Researcher: The target is a DUF1292 domain-containing protein from Lactobacillaceae: MDPHKMSLPEIIANFRARNVTFTLKDGSKKTIFVEEIENEDDDQPELIFMAAGDDPQDIWISDVVSAVPA

The starting nanobody, numbered sequentially, is: EVQLVESGGGLVQAGGSLRLSCAASGFTVSTGRSYWYRQAPGKEREWVAAIYRSGSTAYADSVKGRFTISRDNSKNTVYLQMNSLKPEDTAVYYCNVAYYEGRYDLVNYWGQGTQVTVSS

The predicted pose of the binder on its target:
């Protein structure tokens, strides 16, 4: 799925509160449990997928090529 | 300058309760993410709980159902309510805050910790 082509409600419905595997622009893949999704209305500079648990492994939407929900 | 001061630790018997406080200055807790971590002697520091800007919370499996993270924005303070304490909860508990000063610039601040000792 390409989050850049999705509305905010679609992004939340598909990716919040579950494990998501992101393919990033640097070619790497990361799997995080997305605890929260914030954007400019939450005073973030862009949409961010916020990791649950230990050390923040957040993913900015501008780094994402694709995302696959679990 | 951001400062975090933990308090509320102490010695408590198994099955007891404690409430930890993390008073922040130089940072508004409602604008970022706050965490509790703990470190037992001879072990790596482990994550315990998180509270996000929205008020959503998350917990490590080992404390879920027994610990509750909360915050009081009027006092700029984050709390950890610890119930049904076990000897394995014995650790130094650390408050941590994280926020972005700009895109990709994540800033972390740590408190000095408060000791929690649970006797059998």
């Amino acid at each position: 799925m390409d989050p850049h082509k999705m509305s905010l409600p679609e992004i939340i419905a598909n990716f919040r509160a579950r494990n998501v595997t992101f393919t990033l622009k640097d070619g790497s893949k990361k799997t995080i449990f997305v605890e929260e999704i914030e954007n400019e209305d939450d005073d973030q500079p862009e949409l961010i997928f916020m990791a649950a648990g230990d050390d923040p492994q957040d993913i900015w939407i501008s780094d994402v090529v694709s995302a696959v929900p679990a | 300058e951001v400062q975090l001061v933990e308090s509320g630790g102490g010695l408590v018997q198994a099955g007891g309760s404690l409430r930890l406080s993390c008073a922040a200055s130089g940072f508004t807790v409602s604008t970022g993410r706050s965490y509790w971590y703990r470190q037992a002697p001879g072990k790596e520091r482990e994550w315990v709980a998180a509270i996000y800007r929205s008020g959503s919370t998350a917990y490590a499996d080992s404390v879920k159902g027994r610990f509750t993270i909360s915050r009081d924005n009027s006092k700029n303070t984050v709390y950890l309510q610890m119930n049904s304490l076990k000897p394995e909860d014995t650790a130094v508990y650390y408050c941590n805050v994280a926020y972005y000063e700009g895109r990709y610039d994540l800033v972390n601040y740590w408190g000095q910790g408060t000791q929690v000792t649970v006797s059998s």

Modeller: All structures here are predicted, and every binding outcome is computed from them, not measured.

Researcher: Consider R53->K in the binder's CDR2. Does it raise, lower, or preserve binding?

Modeller: Preserves it, by prediction, so the start remains our reference. The start has no reliable placement on the target. K53 lies against target E38 and D42 and hydrogen-bonds to D42's backbone, but brings no overall gain.

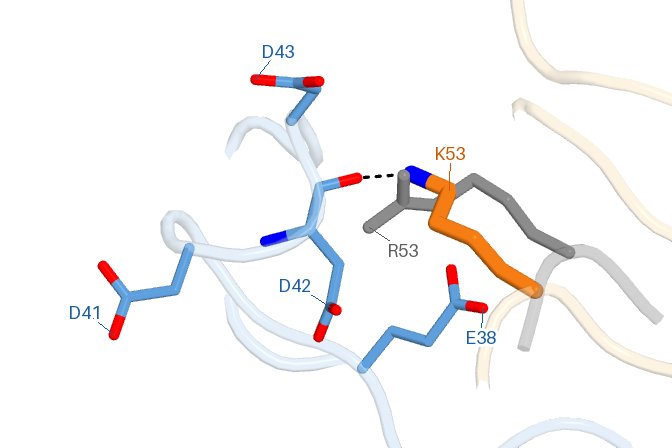
R53->K near target E38, D42 and D43, with the old side chain gray, the new orange and target residues blue. Here and below, any dashes link polar atoms that lie close in one sampled model; the text follows the consensus of the predictions, so the two can differ.

Researcher: Should A98->K, in CDR3, go into the maturation round?

Modeller: Yes; it seems to boost predicted binding, and this mutant becomes the reference. The nanobody now settles into place, with K98 against target D54 and P56. A long, positive side chain plausibly suits that acidic loop.

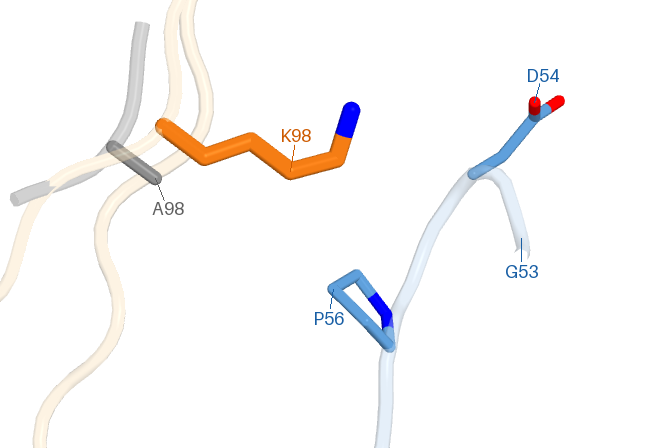
A98->K beside target G53, D54 and P56.

Researcher: Does combining S56->L in CDR2 with Y100->F, Y104->F and N108->D in CDR3 improve binding, or is it a liability?

Modeller: It's a severe predicted liability, leaving no dependable pose. In the reference, S56, Y100 and Y104 hydrogen-bond to target E36, D58 and D63 respectively, and N108 to the target's D54 backbone. Removing hydroxyls and adding negative charge could both hurt, though no edit is isolated.

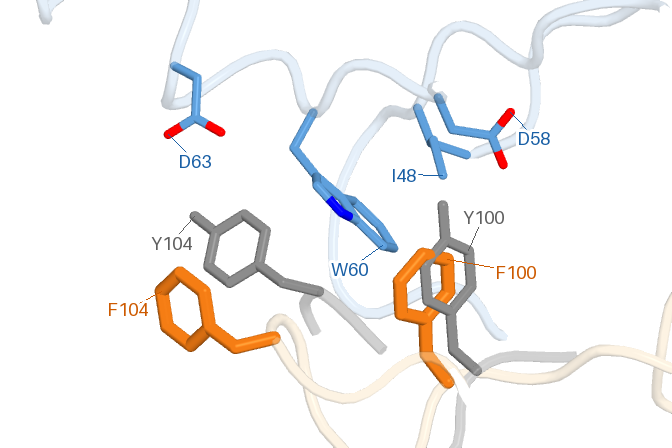
Y100->F and Y104->F near target I48, D58, W60 and D63.

Researcher: Suppose I introduce R33->M and Y35->D in CDR1, with Y52->R and S54->L in CDR2. What happens?

Modeller: Predicted binding decreases sharply, and docking becomes uncertain. R33 had a salt bridge to target D58, both tyrosines hydrogen-bonded to target E35, and S54 to target E38. Losing those partners, or putting aspartate beside glutamate, may be responsible.

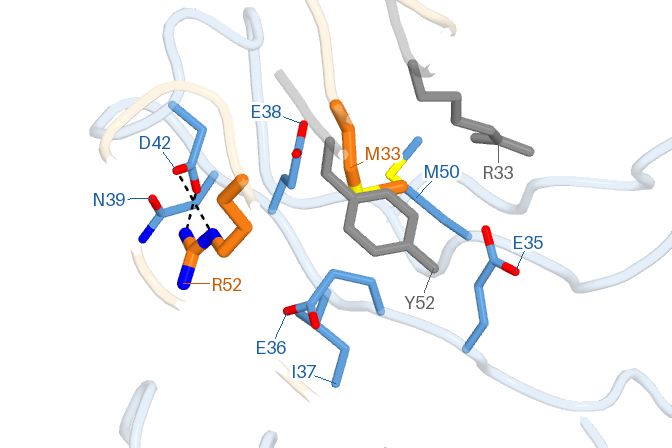
Y52->R and R33->M near target E35, E36, E38 and M50.

Researcher: Do R53->N and S54->N make this a better binder?

Modeller: No, it's predicted to be much the same, so the reference stands. Both positions keep their backbone hydrogen bonds to target E38. N53 still bonds to the target's D42 backbone but loses D43, while N54 bonds to target E36. Neutral polar groups appear adequate here.

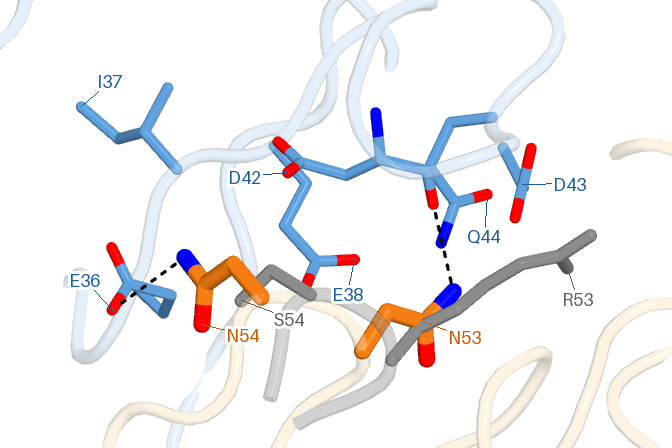
R53->N and S54->N near target E36, E38, D42 and D43.

Researcher: Is binding better after R33->K and S54->A, plus R103->K and Y104->M in CDR3, or not?

Modeller: Not better; about unchanged in the model, and we keep the reference. The pose shifts, and K33 forms salt bridges with target E36 and E38 instead of D58. A54 has no lasting contact, K103 trades target E46 and W60 for P45, and M104 retains target W60 without the bond to D63. The new pairings may offset the losses.

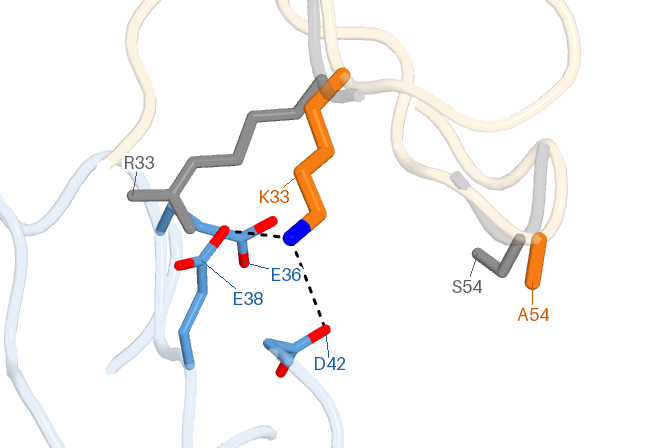
R33->K and S54->A near target E36, E38 and D42, with the old binder overlaid on the new pose.

Researcher: Consider K98->E. Which way does binding move?

Modeller: Far down, by prediction, with no trustworthy placement. Glutamate replaces the lysine beside target D54 and P56, where the aspartate probably repels it.

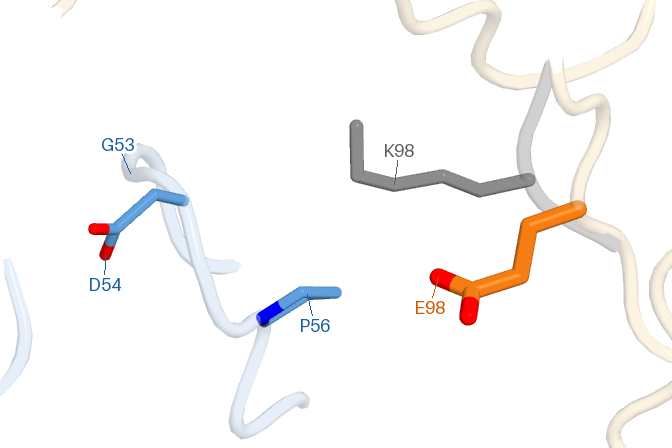
K98->E beside target G53, D54 and P56.

Researcher: Should R33->L with K98->L go into the next round?

Modeller: No; the pair seems to undermine predicted binding badly, and the pose becomes unreliable. Leucine can neither form R33's salt bridge to target D58 nor complement target D54 as K98 might. Either loss could matter.

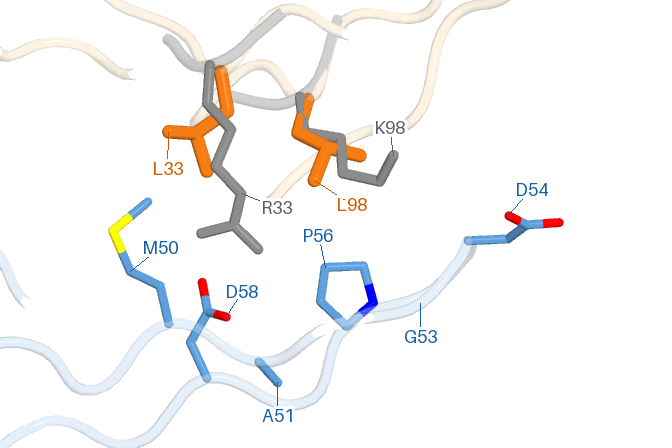
R33->L and K98->L near target D54, P56 and D58, with the mutant overlaid on the reference pose.

Researcher: Is Y52->M an improvement or a liability?

Modeller: A major liability in the model, which finds no convincing fit. Y52 hydrogen-bonds to target E35 and rests against E35, E36 and M50. Methionine lacks both ring and hydroxyl, suggesting that hydrophobic bulk is insufficient.

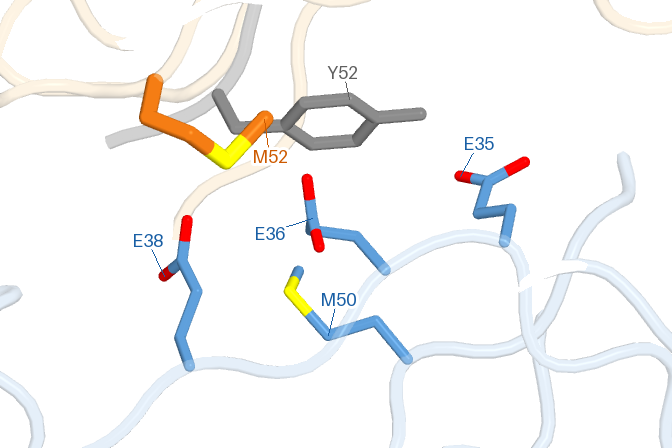
Y52->M near target E35, E36, E38 and M50.

Researcher: What happens if I introduce Y35->P, Y52->V, Y100->F and R103->Q?

Modeller: Predicted binding drops steeply, without a settled pose. The tyrosines' hydroxyls, which reached target E35 and D58, are gone, as is the charge behind R103's salt bridge to target E46. Proline might also distort the nanobody's strand, but the causes can't be separated.

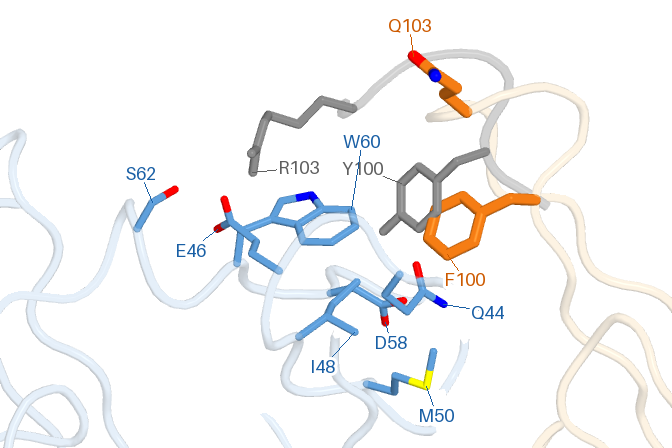
Y100->F and R103->Q near target E46, I48, D58 and W60.

Researcher: Does K98->W make a better binder?

Modeller: No, a far worse one by prediction, with its placement in doubt. Tryptophan might seem suited to target P56, which K98 touches, but it offers neighbouring D54 no countercharge and may crowd the loop.

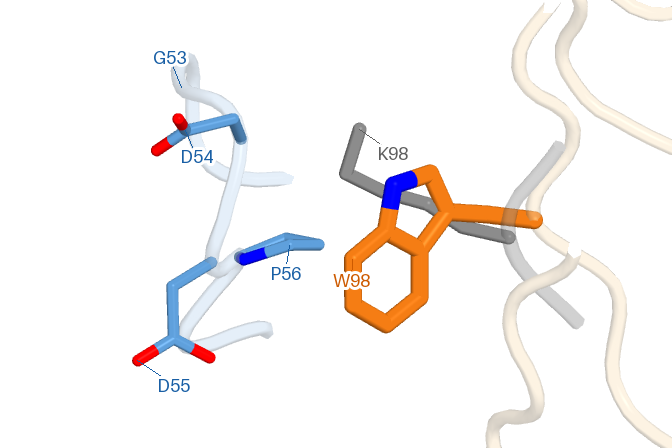
K98->W beside target D54, D55 and P56.

Researcher: Is binding better after R53->K, now with K98 present?

Modeller: No, it's predicted to be worse, so the reference holds. R53 hydrogen-bonded to target E38 through its own backbone, and to the backbones of target D42 and D43. K53 keeps only the D42 bond. Binder Y35 and Y52 also lose their bonds to target E35, so the disturbance appears to spread.

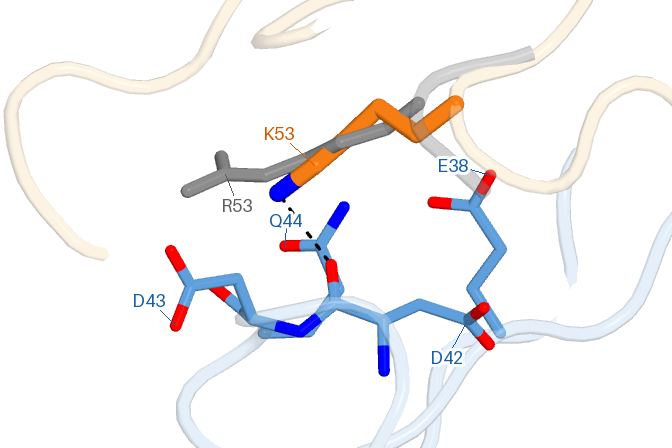
R53->K near target E38, D42, D43 and Q44.

Researcher: Consider A58->V in CDR2 with N108->Q. Do they raise, lower, or preserve binding?

Modeller: They raise predicted binding, giving a new reference. In a shifted pose, V58 rests against target E35, where alanine had no consistent contact, and framework W47 meets target G53 and D54. Q108 loses N108's bond to the target's D54 backbone, and binder Y35 its bond to E35. Added packing may outweigh that, though neither edit can be credited alone.

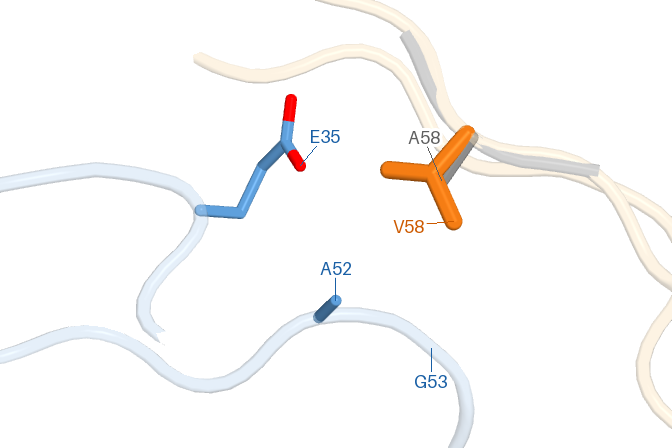
A58->V near target E35, A52 and G53, with the old binder overlaid on the new pose.

Researcher: Should T31->G in CDR1, R53->K, and Y99->L and L106->I in CDR3 go into the next round?

Modeller: Yes; together they seem to boost predicted binding greatly, and this mutant becomes the reference. K53 gives up a salt bridge to target D43, but hydrogen-bonds to that residue's backbone and, through its own backbone, to target E38. Binder Y52 regains target E35 and M50, and framework Y37 meets target D54 as W47 withdraws. Positions 31 and 99 make no steady contact before or after, and I106 only grazes target P56, which leucine lay against. These contacts don't fully explain the gain, and R53->K alone never helped.

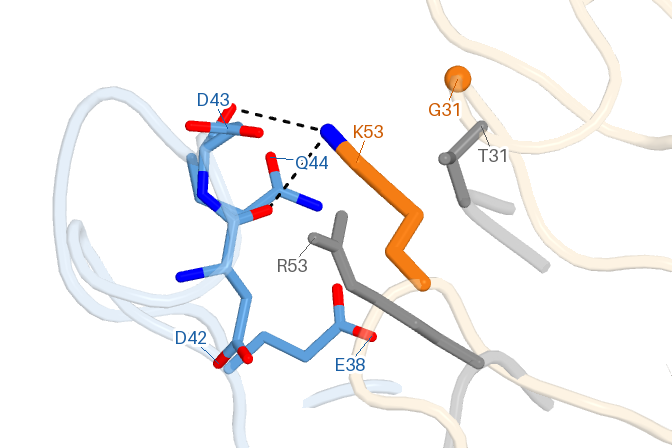
R53->K and T31->G with target E38, D42, D43 and Q44.

Researcher: Does Y52->W with R103->M help, or is it a liability?

Modeller: It's a large predicted liability, with no secure docking. Tryptophan is aromatic but lacks the hydroxyl that reached target E35. Methionine cannot reproduce R103's salt bridge to target E46 or hydrogen-bond well to S62. Both could contribute.

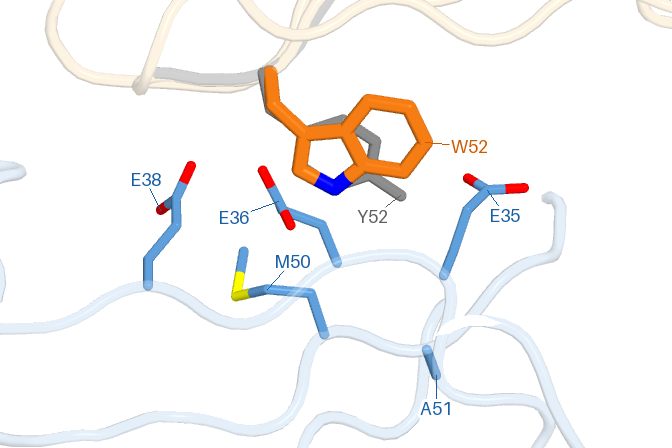
Y52->W near target E35, E36, E38 and M50, with the mutant overlaid on the reference pose.

Researcher: What happens with R33->Y, K53->L, S54->N and Q108->H?

Modeller: Predicted binding falls heavily, and the pose is unresolved. The edits remove R33's salt bridge to target D58 and the lysine near target D43. They also alter S54, bonded to target E36 and E38, and Q108, which in the reference bonds to target D55 and D54's backbone. Asparagine at 54 was tolerated earlier, so lost positive charge is a likelier, unproven cause.

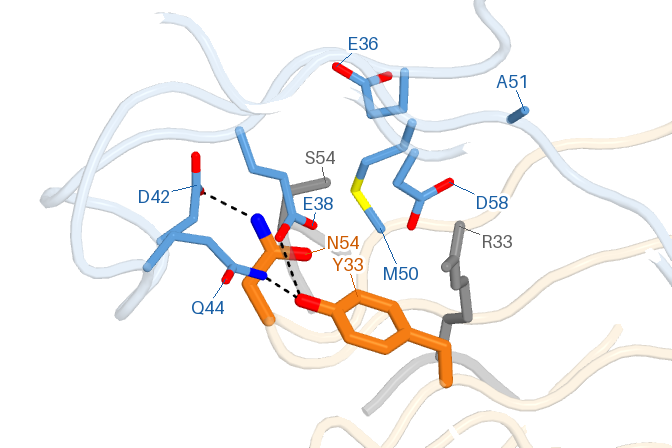
R33->Y and S54->N near target E36, E38, M50 and D58.

Researcher: Which design is best overall?

Modeller: The one carrying T31->G, R53->K, A58->V, A98->K, Y99->L, L106->I and N108->Q, predicted to bind far better than the start, with a confident interface: EVQLVESGGGLVQAGGSLRLSCAASGFTVSGGRSYWYRQAPGKEREWVAAIYKSGSTVYADSVKGRFTISRDNSKNTVYLQMNSLKPEDTAVYYCNVKLYEGRYDIVQYWGQGTQVTVSS

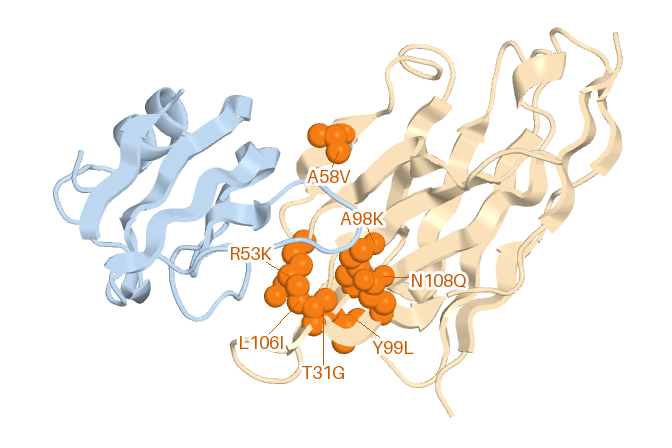
The final complex, with the target pale blue, the binder pale orange and side chains differing from the start as orange spheres.

Researcher: What does this target want from a binder?

Modeller: The predictions favor positive charges and hydrogen-bond donors facing its acidic surface. The clearest single-edit evidence supports binder K98, beside target D54 and P56, and Y52, bonding to target E35 while covering M50.

Less directly, they favor a positive residue at binder position 33, with arginine pairing with target D58, and R103 pairing with target E46. Binder Y100 and Y104 lay their rings against target W60 and bond to D58 and D63. Polar residues at binder positions 53, 54 and 56 suit the target's stretch from E36 to D43, though lysine versus arginine at 53 depends on context. Binder V58 adds packing at target E35, while Y37 and Q108 engage the target's D54 loop.

They disfavor glutamate or tryptophan at binder position 98, methionine at 52, and combinations that strip positive charges or tyrosine hydroxyls without supplying new polar contacts.